# Mutating a minibinder against indole-3-glycerol-phosphate synthase

The target is indole-3-glycerol-phosphate synthase from Bacillota, an enzyme of tryptophan biosynthesis; the sequence may cover just one domain. The site spans several largely hydrophobic strands and the neighboring loops and helices.

Target sequence: MLLIVAILTDQQLRDYRQLAEKLGMHAIVEAYTAAEVTRALQSGAKIIGINNRNLKDFRVDFTNSLKLRAMVPDNIPVVAESGIKTQEDVEKLAAAGFNAILIGETLMRSNQKKQLIAAFKERA

The 63-residue starting minibinder: RYYTFKVKVDGEYYLFVISEEDFGYNEEIGYPVALLLLKLKGKHYLITFYANEEESFSEVKEL

In silico complex, binder last:
């Protein structure tokens, strides 16, 4: 279940996350700004997604997730979303300790797919 | 538009919500695809998401 911090209250974040867990599912709490990451952590998030795309203007900043990664404790899985375009992007995110990276297939051609997988396994 | 996938990974269910904009067209199979590289509990996974106007589904492969 995706829980978007930008549009939910702190009580809704906690309640919806707990409901997903009662249903046997993990909720991903999505954040874009540093303040939103703080709110996600305070809500008791067990998986945090950091989106590189601003939901208000749809601009994409690849470095956003890299800048915010340090705010999340290592025991909470972190997902990087949007703006991942190259093998170098994957390598940077994996080296920074991201647990998951969402990539569009056109960016992950057959010959590059194997290299990206190996890079992710080596550094994550 | 968002697509929702219920995916079983290492015995646990995850609900992924993927934006249409995160899919890319795979010319080899003629289908929109998104890939998630995931490390969970020391294991690595590739989750492949497939979606079009009529259907959506996923595959999980331990790497």
């Amino acid at each position: 279940m995706l829980l978007i911090v930008a549009i939910l209250t702190d009580q809704q974040l906690r309640d919806y996350r707990q409901l997903a867990e009662k249903l046997g599912m993990h909720a991903i709490v999505e954040a874009y700004t540093a303040a939103e990451v703080t709110r996600a952590l305070q809500s008791g998030a067990k998986i945090i997604g950091i989106n590189n795309r601003n939901l208000k203007d749809f601009r994409v900043d690849f470095t956003n997730s890299l800048k915010l990664r340090a705010m999340v404790p290592d025991n909470i899985p972190v997902v990087a979303e949007s703006g991942i375009k190259t093998q170098e992007d994957v390598e940077k995110l994996a080296a920074a300790g991201f647990n998951a990276i969402l990539i569009g297939e056109t960016l992950m051609r057959s010959n590059q797919k194997k290299q990206l997988i190996a890079a992710f396994k080596e550094r994550a | 538009r968002y697509y929702t996938f219920k995916v079983k990974v290492d015995g646990e269910y995850y609900l992924f919500v993927i934006s249409e904009e995160d899919f890319g067209y795979n010319e080899e199979i003629g289908y929109p695809v998104a890939l998630l590289l995931l490390k969970l509990k020391g294991k690595h996974y590739l989750i492949t998401f497939y979606a079009n106007e009529e259907e959506s589904f996923s595959e999980v492969k331990e790497l």

All structures and outcomes are computed, with no experimental confirmation. Each candidate is compared with the current lead, initially the starting design. Residues belong to the binder unless marked as the target's.

## Tyr13 to Gln, Ile18 to Val, Leu37 to Ile, Leu46 to Gln

What's the likely effect of these mutations?

Result: A predicted loss in binding. Positions 13, 18 and 37 keep their partners, but Leu36 loses target Ala100 and Lys39 loses target Phe120. Reshaped side chains may disturb the packing along this strand.

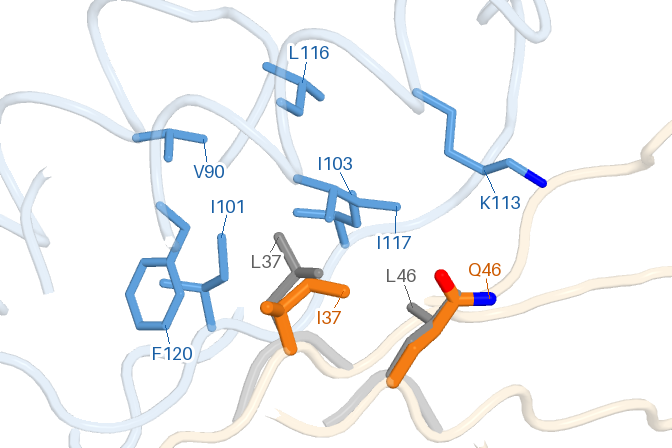
Leu37 to Ile and Leu46 to Gln (old side chains gray, new orange), with target Ile101, Ile117 and Phe120 in blue. The close-ups each come from a single predicted structure, whose polar contacts are dashed; a bond that most other predictions lack is treated as absent in the text.

## Leu15 to Thr, Ile18 to Phe, Leu36 to Phe, Leu38 to Glu

Is this candidate a downgrade from the current lead?

Result: Yes, a predicted downgrade. The original strand residues meet target Met1, Met25 and Ala100 through Leu102. Added bulk or polarity may suit these nonpolar surfaces poorly, but the candidate cannot be placed reliably, so its contacts are unknown.

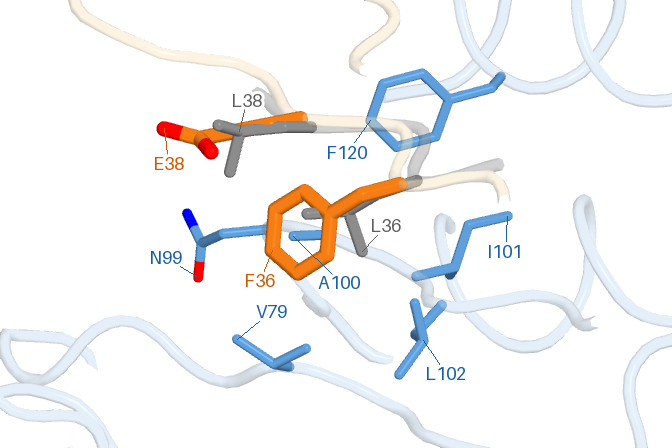
Leu36 to Phe and Leu38 to Glu, with target Ala100, Ile101 and Leu102.

## Leu38 to Met, His44 to Phe

Relative to the current lead, is this a tighter or a looser binder?

Result: Tighter, as modelled, and it becomes the lead. Met38 still rests on target Ala100, and Phe44 on target Phe120 and Lys121. A more hydrophobic ring may suit that helix better, though neither mutation is tested alone.

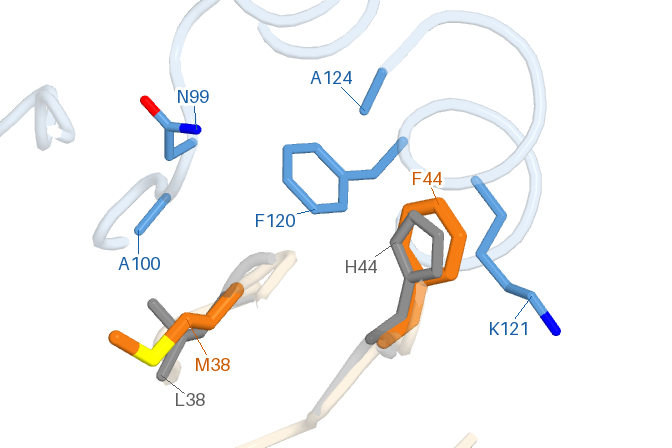
His44 to Phe and Leu38 to Met, with target Ala100, Phe120 and Lys121.

## Leu37 to Met, Phe44 to Tyr, Leu46 to Gln

How is binding likely to respond?

Result: It is expected to weaken. Met37 reaches target Val90 but stops packing against target Ile101, while Tyr44 adds hydrogen bonds to the target backbone. Elsewhere, Lys6 loses target Met25. The new contacts apparently fail to repay the rearrangement.

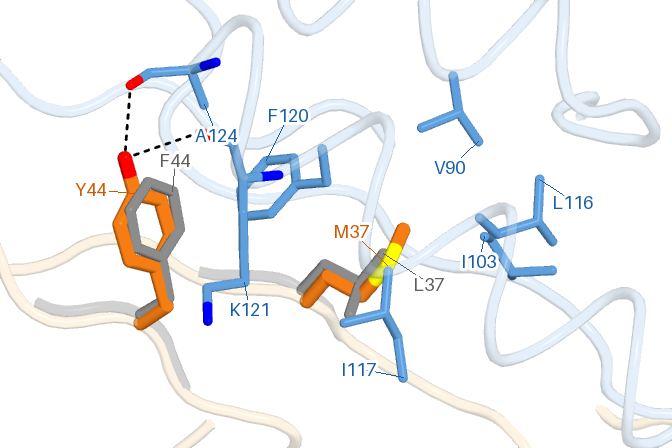
Leu37 to Met and Phe44 to Tyr, with target Val90, Phe120 and Lys121.

## Tyr13 to Glu, Val17 to Ile, Asp22 to Asn

Should this candidate be considered a downgrade?

Result: Yes, a computed downgrade. In its loop, neutral Asn22 gives up a salt bridge to target Arg53 and a hydrogen bond to target Ser82. The missing charge is a plausible cause, although Glu13 also loses target Met25.

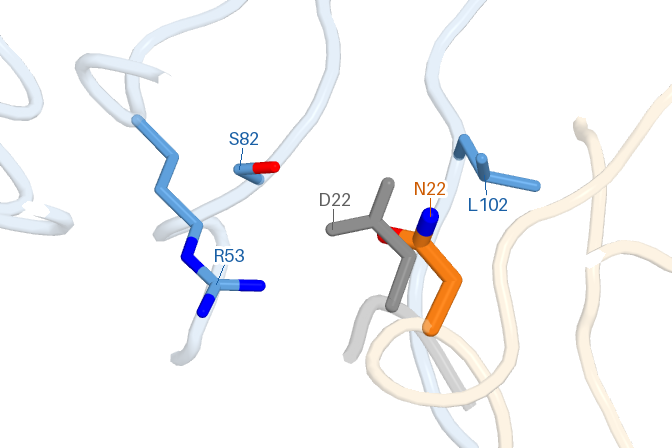
Asp22 to Asn, with target Arg53, Ser82 and Leu102.

## Tyr14 to Phe, Val17 to Ser

Does this pair tighten or loosen binding?

Result: Predicted binding tightens, and both mutations carry forward. Phe14 stays against target His26 and Ile47, suggesting that the tyrosine hydroxyl is dispensable. On the same strand, Ser17 trades contact with target Leu2 for a hydrogen bond to the backbone of target Met1.

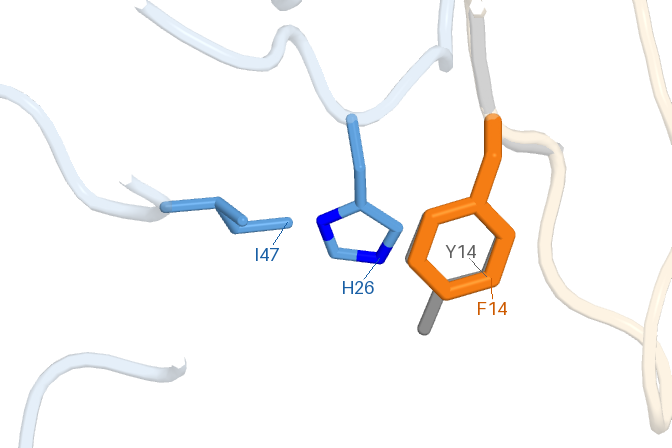
Tyr14 to Phe, with target His26 and Ile47.

## Glu12 to Thr, Glu21 to Asp, Tyr25 to Phe, Leu37 to Thr

What are these mutations likely to do?

Result: Reduce predicted binding. Thr12 loses the hydrogen bond to target His26, and Thr37 no longer reaches target Ile117. A small polar residue probably fills that hydrophobic patch less well than leucine.

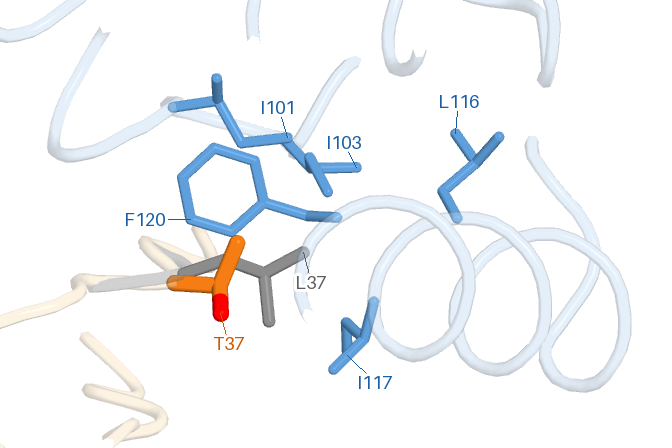
Leu37 to Thr, with target Ile101, Ile117 and Phe120.

## Gly24 to Glu

Is this mutation a step down from the current lead?

Result: No, a predicted upgrade, and the new lead. Glycine only grazes the target, whereas Glu24 lies against target Gly104 and hydrogen-bonds to the backbone of target Glu105 and Thr106, plus the latter's hydroxyl. Carboxylates suit the exposed amides at the start of a helix, which may explain the gain.

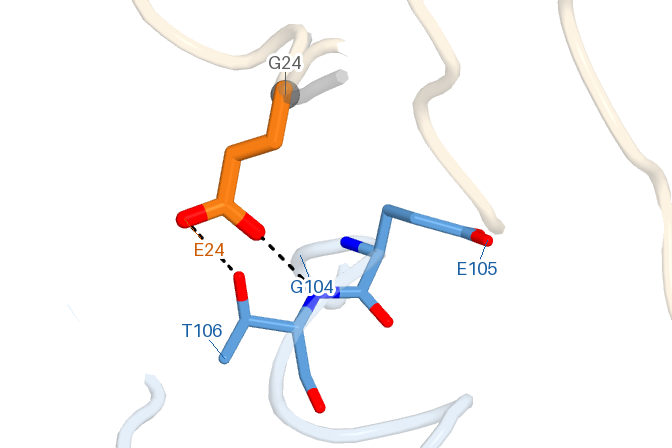
Gly24 to Glu, with target Gly104, Glu105 and Thr106.

## Val33 to Tyr

Is this candidate tighter or looser than the current lead?

Result: Looser, by prediction. Valine sits against target Glu105, which tyrosine hardly reaches. Asn26 also loses its hydrogen bond to that residue, and Glu24 comes near its like charge. The larger ring seems to unsettle its neighbors.

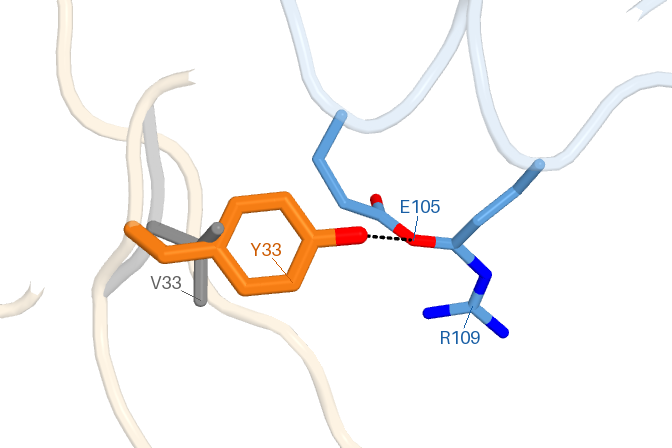
Val33 to Tyr, with target Glu105 and Arg109.

## Ser19 to Asp, Glu21 to Arg, Phe23 to Met, Ser58 to Ala

What's the likely effect of this combination?

Result: A predicted gain in binding, and all four are kept. Asp19 forms a salt bridge with target Arg53, perhaps offsetting the one lost at position 21. Arg21 still leans on target Arg53 and Phe58 despite the like charge. Positions 23 and 58 make no lasting target contact.

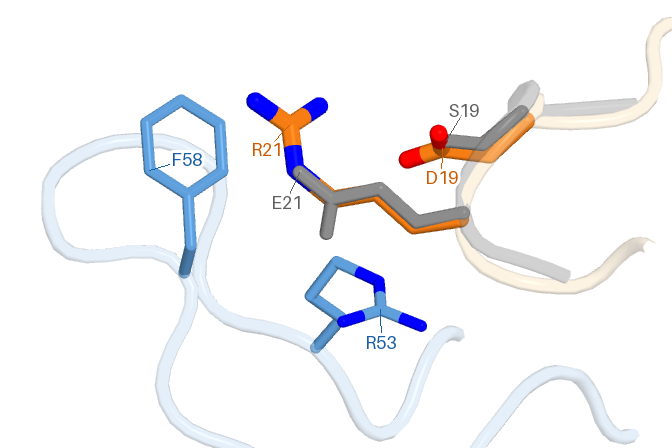
Glu21 to Arg and Ser19 to Asp, with target Arg53 and Phe58.

## Phe5 to Tyr, Ile29 to Thr, Pro32 to Tyr

Do these mutations amount to a downgrade?

Result: No, a computed upgrade that becomes the lead. None of these positions consistently touches the target before or after, so the contacts do not explain the gain.

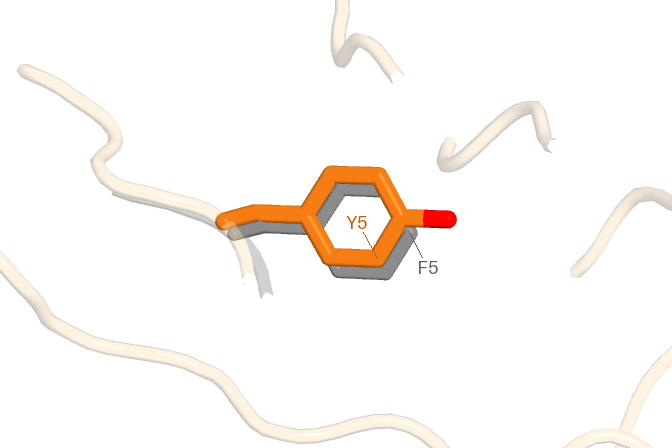
Phe5 to Tyr, with no target residue near enough to draw.

## Lys6 to Ile, Leu15 to Asn

Does this candidate bind more tightly or more loosely?

Result: Neither; predicted affinity is about the same, and the lead stays. Ile6 keeps contact with target Met25. Asn15 exchanges packing against target Met1 and Met25 for a hydrogen bond to the former's backbone, apparently an even trade.

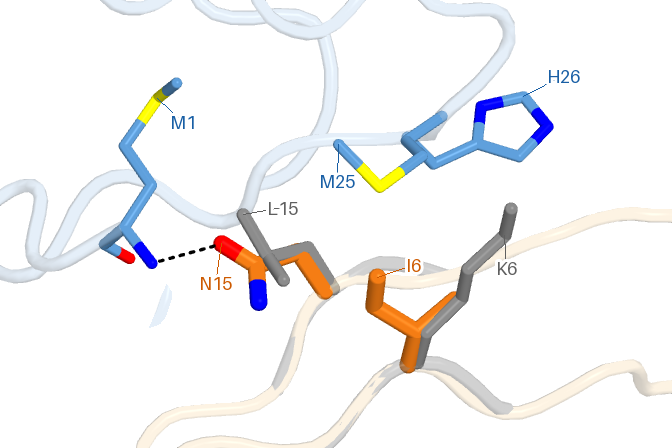
Leu15 to Asn and Lys6 to Ile, with target Met1, Met25 and His26.

## Glu12 to Asp, Leu36 to Phe, Leu37 to His, Lys39 to Glu

What is likely to happen to binding?

Result: A large predicted loss. Asp12 drops the hydrogen bond to target His26, and His37 loses target Ile103 while placing a polar ring among hydrophobic residues. These costs may outweigh Glu39's new salt bridge to target Arg123.

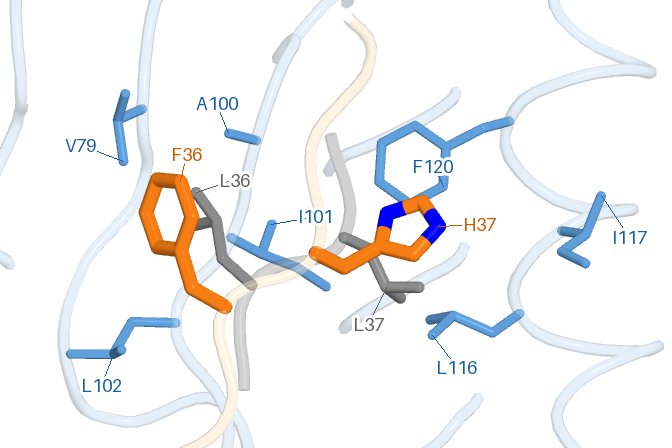
Leu37 to His and Leu36 to Phe, with target Val79, Ile101, Leu116 and Phe120.

## Tyr2 to Asn, Glu24 to Asn

Should this pair count as a downgrade?

Result: Yes, a large predicted one. Asn2 gives up the tyrosine's contacts with target Leu2 and Ile4. Asn24 still hydrogen-bonds to target Thr106 but lacks the charge, and the links from Asp19 to target Arg53 and Asn26 to target Glu105 disappear. Either mutation could be responsible.

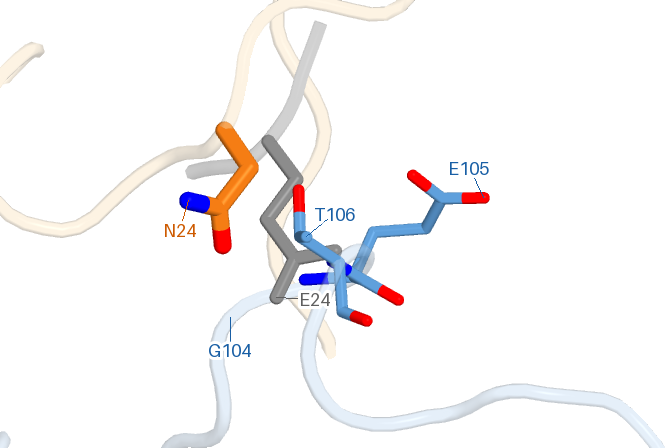
Glu24 to Asn, with target Gly104, Glu105 and Thr106.

## Ala34 to His, Met38 to His, Lys39 to Glu, Phe49 to His

Against the current lead, is binding tighter or looser?

Result: Far looser, as modelled. His34 gains contact with target Leu102 while His49 loses it, and Asp19 and Arg21 both let go of target Arg53. Three histidines replacing nonpolar strand residues may disrupt packing, despite new hydrogen bonds to target Asn99.

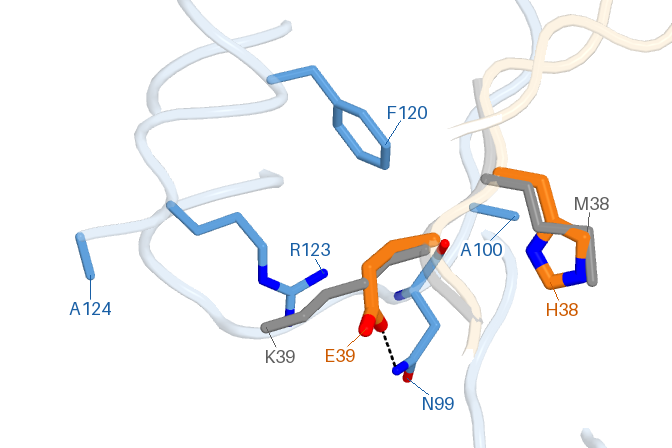
Lys39 to Glu and Met38 to His, with target Asn99, Ala100 and Arg123.

## Asn26 to Asp, Phe44 to Glu

What effect are these mutations likely to have?

Result: An expected loss in binding. Asp26 gains a salt bridge to target Arg109 but replaces a hydrogen bond to target Glu105 with probable repulsion. Glu44 still meets target Phe120 and Lys121, though it offers less hydrophobic surface.

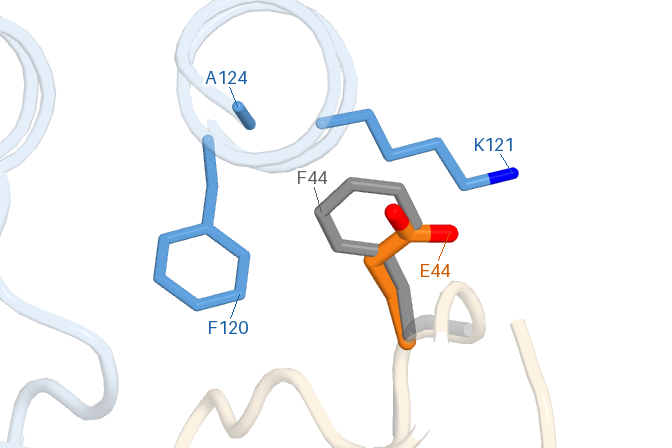
Phe44 to Glu, with target Phe120, Lys121 and Ala124.

## Ser17 to Thr

Is this mutation a downgrade from the current lead?

Result: No, essentially a lateral move by prediction, so serine stays. Threonine keeps the hydrogen bond to the backbone of target Met1 and adds contact with target Leu2, with no evident benefit.

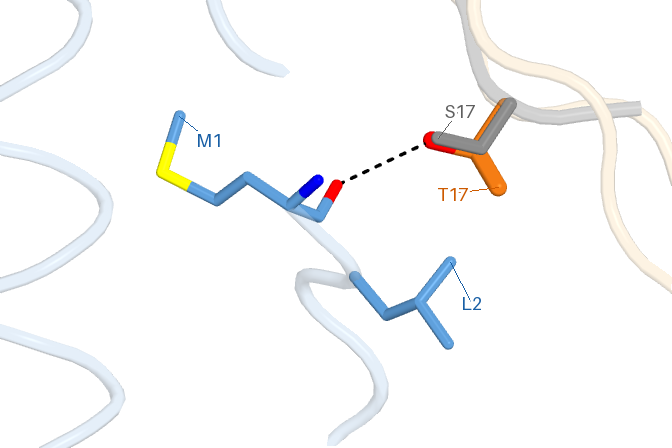
Ser17 to Thr, with target Met1 and Leu2.

## What this target wants from a binder

The best design, predicted to bind far better than the start, is: RYYTYKVKVDGEYFLFSIDERDMEYNEETGYYVALLLMKLKGKFYLITFYANEEESFAEVKEL

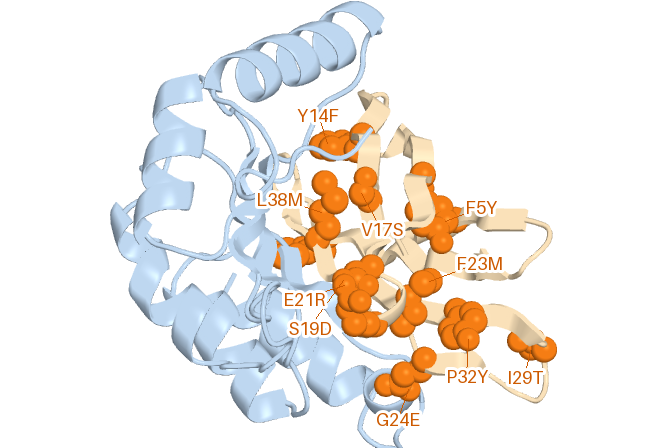
The final complex, with the target pale blue, the binder pale orange and side chains that differ from the start as orange spheres.

The predictions favor backbone pairing at two places: Tyr13 and Leu15 with target His26, and Leu35, Leu37 and Lys39 with target Ile103, Ile101 and Asn99. Around these they favor hydrophobic or aromatic side chains: Leu37 and Phe44 against target Phe120, Met38 against target Ala100, Tyr2 against target Leu2, and Ile18, Leu36 and Phe49 around target Leu102.

Among polar contacts, Glu24 beside target Thr106 has the clearest support, as the only gain from a lone mutation. Favored designs also place aspartates at 19 and 22 near target Arg53, neutral Asn26 and compact Val33 beside target Glu105, and serine or threonine at 17.

The predictions disfavor tyrosine at 33. They also disfavor candidates that replace Leu37, remove the charge at 22 or 24, or put acids at 26, 38, 39 or 44, though those mutations all come in groups and their individual costs remain uncertain.